# Fitting a nanobody to a mixed surface

How does a binder cover greasy side chains while satisfying the backbone groups and charges beside them? That is the problem posed by this site on the Bacteriophage T5 Orf172 DNA-binding domain-containing protein of Limnohabitans sp. Jir72, where strands meet loops.

Target: MTMNKLDENLLETMRIPQSLLYNGYGLNTVQCRKAMKEGGFKYSYGVSQCIQCGHTIRTISWNCIHCSPSSIKYESRYREGGYVYIGSSEFLGLIKIGSCKNIKNRINSLRDQKYAGADDWKIIKSMHFTKNSGEIENKILQSLKEYSIEISYKKDGRLQRARELLNCPPAHAFDELNKHILATKRRSL

Starting nanobody: QVQLQESGGGLVQAGGSLRLSCAASGRTSSIFAVGWFRQAPGKEREFVAAIKQINGRTYDADSVKGRFAISRDNAKNTVYLQMNSLKPEDTAVYYCAAQVVVSRSLAEEEFQYWGQGTQVTVSS

A model of the two together, with the target as the first chain:
């Protein structure tokens, strides 16, 4: 199924790479999302038209990328440059892996928002990558998924869940980040 | 859902020792902290000791510091309270409690699951 002109123009404007697109023609939402997850795709095309704008491009969360452009924010960072960081909370005894554009802003936000019920977050290691910072974050989390823990905490009287926390020695996360640092240097040399 | 079962209570002479056990079952991976509380007749329930399951850090009430020691055996999902140098004023029903929603406070209202309690009686 070839892509219509409206969708082609939108994808070019938003600079979404062809390697992240899945042709969802003839699939319902459940089928398409399952196929996207299995194949590592972030967007679908050729699905039902958005009632607001007529585009057929959806994220995995089934948001129209024209009407909800903020829904692609994480996917843009996936390929963009930025910091990958390891945060630590002595109160929790846990570490967090993340990516961001600005380390100082990120650590201040974690503390101010009391992420996972802690206000003592600090960055114990970080590295800037010229591209693919979100991909590197995701690969590190996947490599360490046996240490993943989800905790519950209260924020403004409501139960929240904190994910992307690791119950492992920081050295395990350091080793995984170092693999990506070394791999980037080899490609540059 | 977490179930807690205390054991090890009983009658002991002043100066003696007891070890209480708190066996946890159910969704034990959700437990952030385990605490011991006690309630003497006619008194409010009070904090005795707690241990964070993730890192093993312990906290003791001033009234038991140096005499009681909390510890854990993760393989058995069991937390222990070693009580030494017991005094008649340690006489109480001792309760094990589990915190599954993270809080900086160890106040009793911050614990979501409770055992049935075990009686400790210290004779003079």
């Amino acid at each position: 199924m070839t892509m219509n002109k409206l969708d082609e123009n939108l994808l070019e404007t938003m600079r979404i790479p062809q390697s992240l697109l899945y042709n969802g023609y003839g699939l319902n939402t459940v089928q398409c999302r399952k196929a996207m997850k299995e194949g590592g795709f972030k967007y679908s095309y050729g699905v039902s038209q958005c009632i607001q704008c007529g585009h057929t491009i959806r994220t995995i969360s089934w948001n129209c990328i024209h009407c909800s452009p903020s829904s692609i924010k994480y996917e843009s960072r996936y390929r963009e440059g930025g910091y990958v960081y390891i945060g630590s909370s002595e109160f929790l005894g846990l570490i967090k892996i993340g990516s961001c554009k600005n380390i100082k802003n990120r650590i201040n936000s974690l503390r101010d928002q009391k992420y996972a019920g802690a206000d003592d977050w600090k960055i114990i290691k970080s590295m800037h990558f010229t591209k693919n910072s979100g991909e590197i974050e995701n690969k590190i989390l996947q490599s360490l998924k046996e240490y993943s823990i989800e905790i519950s905490y209260k924020k403004d009287g409501r139960l929240q869940r904190a994910r992307e926390l690791l119950n492992c020695p920081p050295a395990h996360a350091f080793d995984e980040l170092n693999k990506h640092i070394l791999a980037t240097k080899r490609r540059s040399l | 859902q977490v179930q807690l079962q205390e054991s090890g209570g009983g009658l002991v002479q002043a100066g003696g020792s007891l070890r209480l056990s708190c066996a946890a079952s159910g969704r034990t991976s959700s437990i952030f902290a385990v605490g011991w509380f006690r309630q003497a007749p006619g008194k409010e329930r009070e904090f005795v000791a707690a241990i964070k399951q993730i890192n093993g850090r312990t906290y003791d009430a001033d009234s038991v510091k140096g005499r009681f020691a909390i510890s854990r055996d993760n393989a058995k999902n069991t937390v222990y309270l070693q009580m030494n140098s017991l005094k008649p004023e340690d006489t109480a029903v001792y309760y094990c409690a589990a915190q599954v929603v993270v809080s900086r406070s160890l106040a009793e209202e911050e614990f979501q699951y409770w055992g049935q309690g075990t009686q400790v009686t210290v004779s003079s």

Numbering runs sequentially along each chain, and CDR1 to CDR3 are the nanobody's binding loops. Each mutant is made from the best nanobody so far, called the template. All structures and binding effects here are computed, not measured.

## Leucine, valine and proline in place of Phe32, Ile54 and Val102

Problem: Is this mutant predicted to improve on the template?

Solution: No, it is a large step backward. In the template, Phe32 (CDR1) touches target Phe91 and Leu92, Ile54 (CDR2) meets target Gly93 and Leu94, and Val102 (CDR3) hydrogen-bonds backbone to backbone with target Ser152. The mutant cannot be placed reliably. Proline lacks an amide hydrogen and may disrupt that pairing, but the other mutations could also matter.

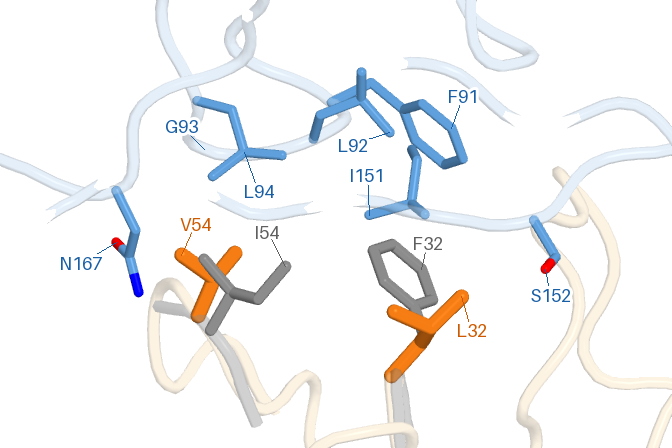
Valine and leucine in place of Ile54 and Phe32, overlaid on the template's pose, with old side chains gray, new ones orange and target residues, including Phe91 and Leu94, blue. Dashes in these pictures mark polar contacts in a single prediction; a bond that most other predictions lack is treated as absent in the text.

## Threonine in place of Val102

Problem: How does predicted affinity compare with the template's?

Solution: It falls short. Val102 rests against target Phe91 and Ile151, whereas the mutant's placement is uncertain. Threonine keeps valine's shape but trades a methyl for a hydroxyl, which probably suits these greasy neighbours poorly.

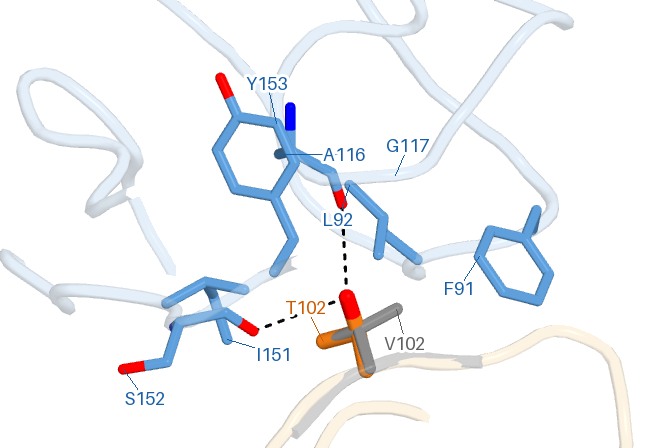
Threonine in place of Val102, near target Phe91 and Ile151.

## Tyrosine in place of Val102

Problem: Should we expect a better or a worse binder?

Solution: A much worse binder. No dependable arrangement emerges, perhaps because the ring cannot fit where valine sits against the target strand.

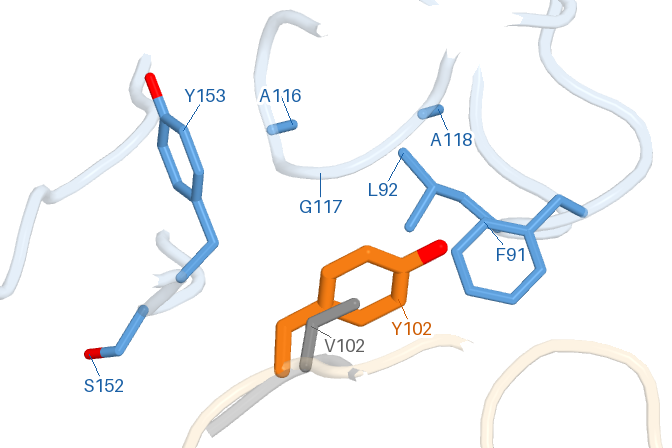
Tyrosine in place of Val102, overlaid on the template's pose near target Phe91 and Ser152.

## Leucine in place of Ser103

Problem: Is modelled binding enhanced?

Solution: No, it is greatly diminished. Ser103 in CDR3 only grazes target Phe91, and the mutant has no clear position, so contacts do not explain the loss.

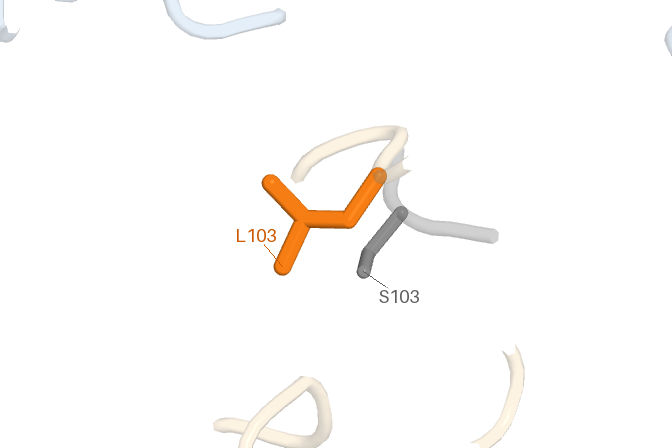
Leucine in place of Ser103, with no target residue close enough to draw.

## Leucine, isoleucine and histidine in place of Ile54, Val102 and Arg104

Problem: Is this combination a predicted improvement?

Solution: No, it is a major setback. Arg104 in CDR3 lies against target Phe91, hydrogen-bonds to the backbone of target Gly117 and forms a salt bridge with target Asp119. Mostly neutral histidine would probably forfeit that bridge, but the new interface is unresolved and no mutation can be singled out.

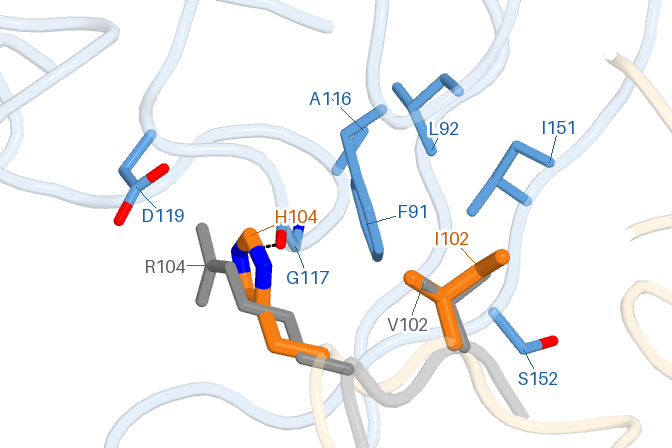
Isoleucine and histidine in place of Val102 and Arg104, near target Phe91 and Asp119.

## Valine in place of Ser103

Problem: How does this mutant compare in computed affinity?

Solution: It falls far short, with no trustworthy placement. Serine's glancing contact explains little, but valine and leucine together suggest that the loop tolerates greasy bulk poorly here.

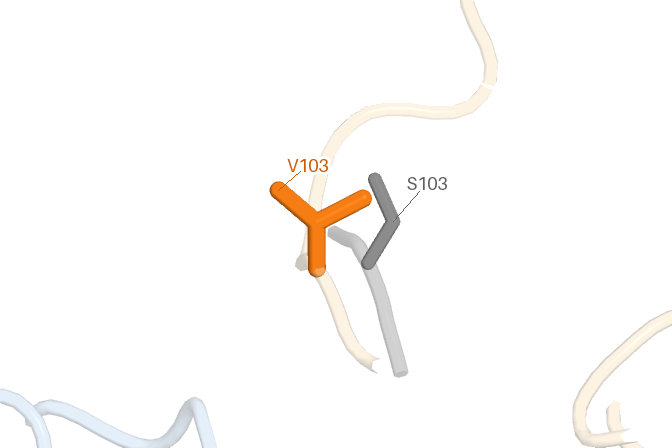
Valine in place of Ser103, with no target residue within drawing range.

## Histidine, isoleucine and glycine in place of Val101, Val102 and Ser103

Problem: Is the predicted result a better or a worse binder?

Solution: A far worse binder. Val101 in CDR3 nestles against target Ser152, Tyr153 and Leu159, while the mutant's contacts are uncertain. Added polarity, extra bulk and a looser backbone could each contribute.

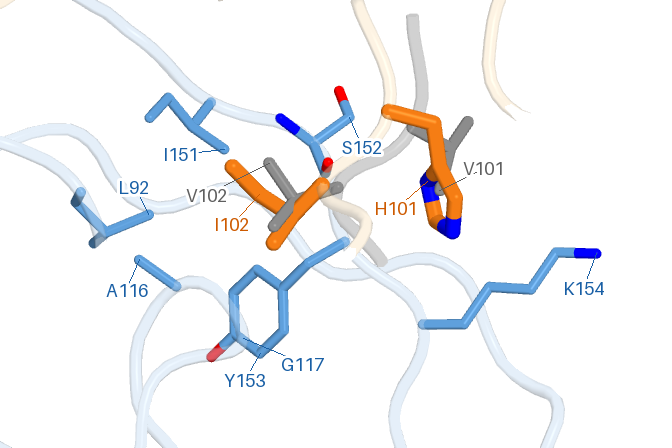
Histidine and isoleucine in place of Val101 and Val102, near target Ser152 and Tyr153.

## Isoleucine in place of Val101

Problem: Does this mutation enhance predicted binding?

Solution: Yes, it does, and the mutant becomes the template. Isoleucine retains the contacts with target Tyr153 and Leu159, though not Ser152 in this model, and binder Ile54 gains contact with target Ile149. The extra carbon plausibly fills the hydrophobic patch better.

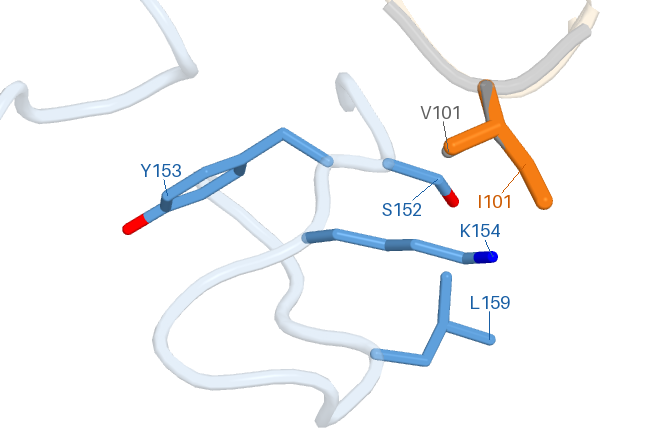
Isoleucine in place of Val101, near target Tyr153 and Leu159.

## Serine in place of Asn55

Problem: Is this mutant expected to improve on the template?

Solution: Yes, it is an improvement, and serine is carried forward. Asn55 in CDR2 only brushes target Gly93, and serine makes no lasting contact. Binder Lys52 also loses its hydrogen bond to the backbone of target Phe91, so the contacts leave the gain unexplained.

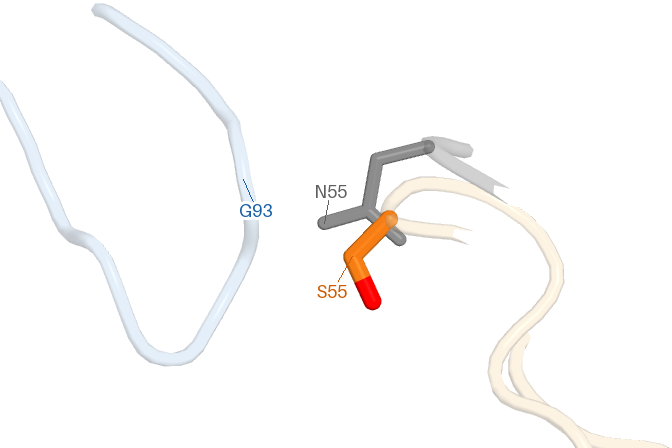
Serine in place of Asn55, near target Gly93.

## Isoleucine and tyrosine in place of Val102 and Arg104

Problem: How does modelled affinity compare with the template's?

Solution: It falls far below, and the nanobody's position becomes unclear. Tyrosine cannot reproduce arginine's salt bridge with target Asp119, and isoleucine may crowd valine's niche. Their effects cannot be separated.

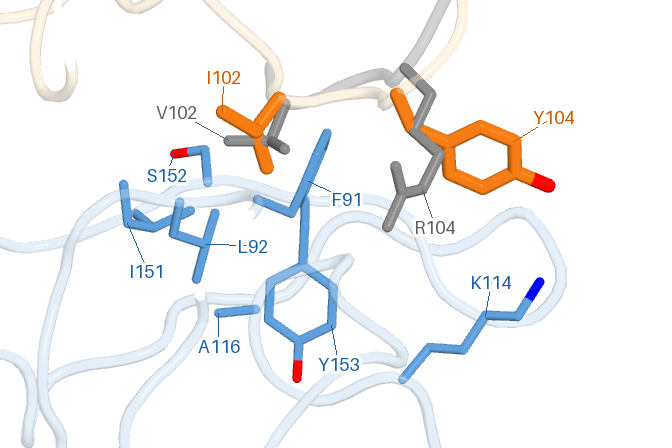
Isoleucine and tyrosine in place of Val102 and Arg104, near target Phe91 and Ile151.

## Tyrosine and arginine in place of Phe32 and Ser103

Problem: Do we predict a better or a worse binder?

Solution: A much worse binder, without a reliable interface. Tyrosine adds a hydroxyl where Phe32 meets target Phe91 and Leu92, while arginine greatly enlarges a residue that scarcely reaches the target. Either could be responsible.

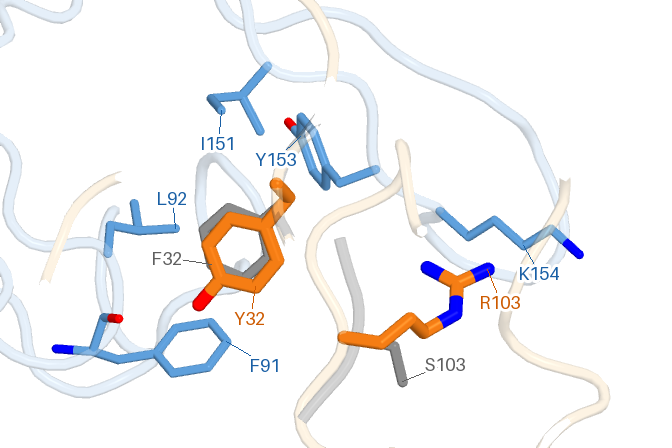
Tyrosine and arginine in place of Phe32 and Ser103, overlaid on the template's pose near target Phe91 and Leu92.

## Tryptophan in place of Arg104

Problem: Is computed binding enhanced?

Solution: No, it is diminished. Tryptophan still touches target Phe91 and Asp119 and hydrogen-bonds to the backbone of target Gly117, but this apparently cannot make up for the lost salt bridge.

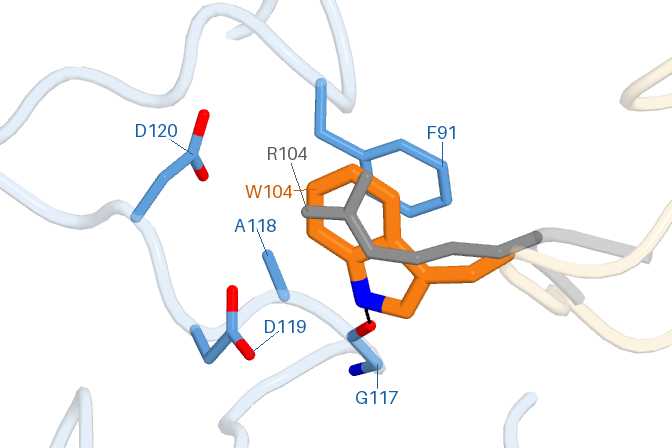
Tryptophan in place of Arg104, near target Phe91, Gly117 and Asp119.

## Glutamate in place of Arg104

Problem: Is this a predicted improvement?

Solution: No, it is a step backward. Contact with target Phe91 survives, but a negative charge now faces target Asp119. Like tryptophan, glutamate points to the value of a positive charge here.

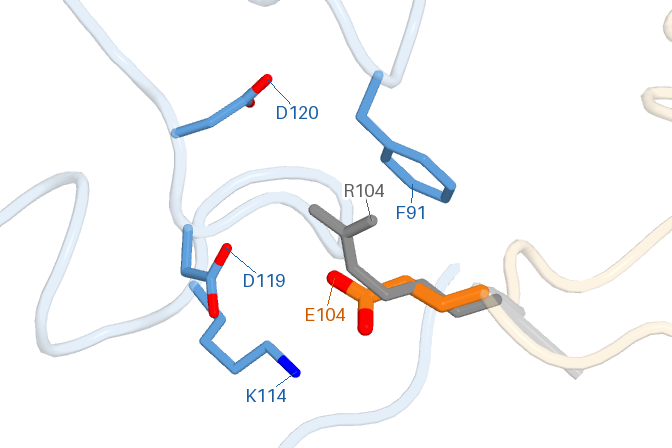
Glutamate in place of Arg104, near target Phe91 and Asp119.

## Glutamine in place of Ile101

Problem: How does expected affinity compare with the template's?

Solution: It falls far short. Ile101 leans on target Tyr153, Lys154 and Leu159, whereas the mutant finds no convincing fit. A polar amide is probably a poor substitute for that hydrocarbon packing.

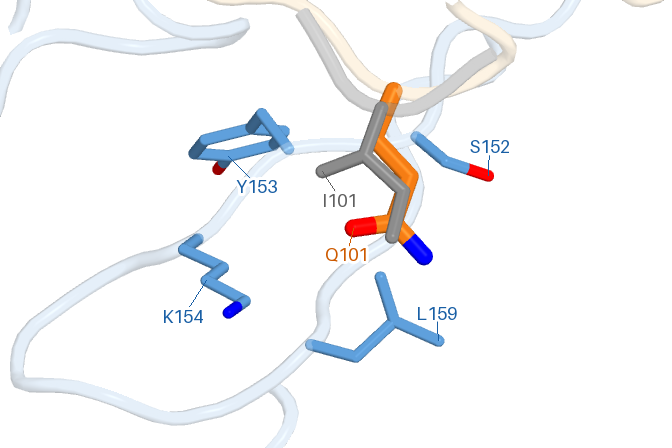
Glutamine in place of Ile101, overlaid on the template's pose near target Tyr153 and Leu159.

## Arginine and serine in place of Lys52 and Glu109

Problem: Is the modelled binder better or worse?

Solution: Better, and both mutations are kept. Lys52 in CDR2 only skims target Phe91, while arginine settles against it, perhaps helped by its flat guanidinium group. Position 109 in CDR3 has no steady contact either way, but removing its charge may also contribute.

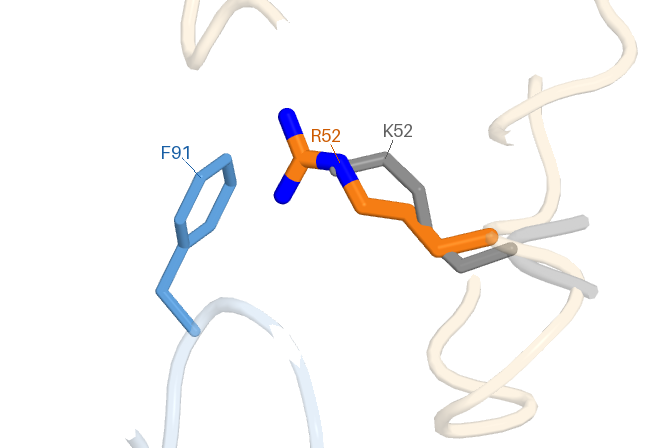
Arginine in place of Lys52, near target Phe91.

## Arginine, glycine and leucine in place of Phe32, Arg52 and Arg57

Problem: Do these mutations enhance predicted binding?

Solution: Yes, they do, and all enter the template. Position 32 leaves target Phe91 and Leu92 for Ile149 and Ile151 and hydrogen-bonds to the backbone of target Glu150, a role suited to arginine's greasy stem and polar tip. In CDR2, Gly52 gives up its contact, Leu57 newly grazes target Glu90 and Phe91, and Ser55 gains a hydrogen bond to the latter's backbone. Meanwhile, binder Ile101 loses target Lys154, and binder Arg104 loses a salt bridge with target Asp120. The credit belongs to the combination.

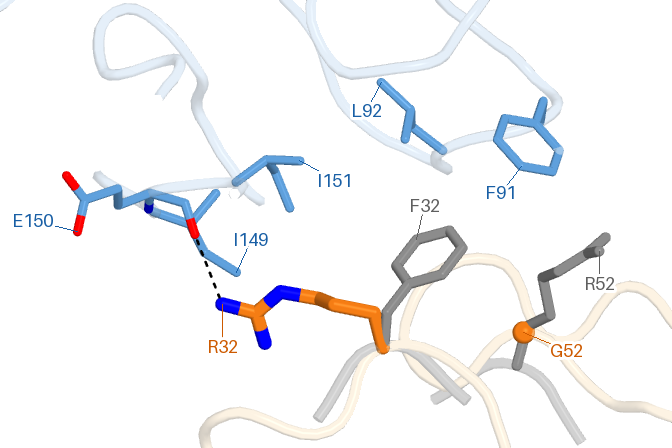
Arginine and glycine in place of Phe32 and Arg52, near target Phe91, Ile149, Glu150 and Ile151.

## Threonine and isoleucine in place of Ile54 and Tyr59

Problem: Is this CDR2 mutant predicted to improve on the template?

Solution: No, it is a large step backward. Threonine keeps target Leu94, loses Gly93 and hydrogen-bonds to the backbone of Leu92, while position 59 loses its faint touch on target Phe91. Binder Arg32 releases target Ile149 and Glu150, and binder Val102 trades target Ile151 for Leu92, although binder Arg104 gains packing against target Asp119. Either mutation may have shifted the interface.

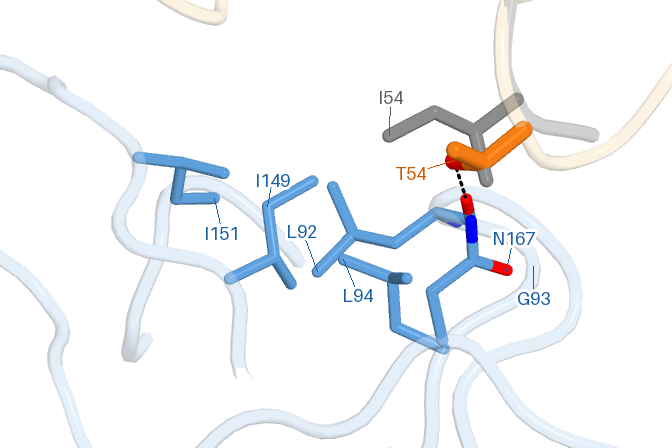
Threonine in place of Ile54, near target Leu92, Gly93 and Leu94.

## What this target wants

The best design carries Arg32, Gly52, Ser55, Leu57, Ile101 and Ser109. It is predicted to bind far better than the starting nanobody, through a confidently modelled interface.

Final nanobody: QVQLQESGGGLVQAGGSLRLSCAASGRTSSIRAVGWFRQAPGKEREFVAAIGQISGLTYDADSVKGRFAISRDNAKNTVYLQMNSLKPEDTAVYYCAAQVIVSRSLAESEFQYWGQGTQVTVSS

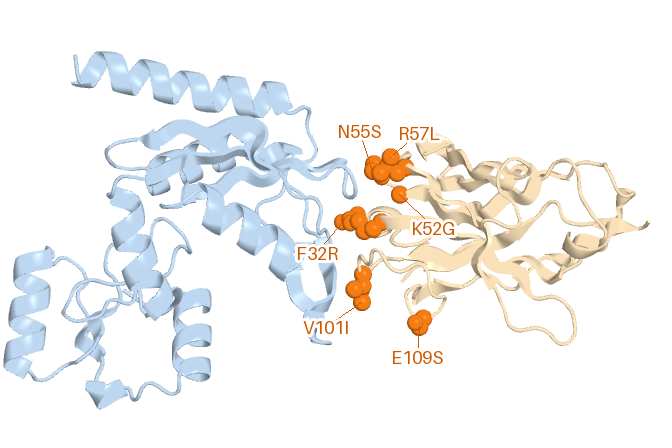
The final complex, with the target pale blue, the binder pale orange and mutated side chains as orange spheres.

The predictions favor a compact hydrophobic core in CDR3, with isoleucine at 101 against target Ser152, Tyr153 and Leu159, and valine at 102 against target Phe91 and Ile151, its backbone paired with target Ser152. They also favor serine at 103 and arginine at 104, opposite target Asp119. Around this core, binder Arg32 reaches target Ile149 to Ile151, Ile54 covers target Gly93 and Leu94, and Ser55 bonds to the backbone of target Phe91.

The same predictions advise against polar side chains at 101, threonine or tyrosine at 102, greasy bulk at 103 and loss of the positive charge at 104. Replacing Ile54 or putting isoleucine at 102 also looks risky, though neither is tested alone.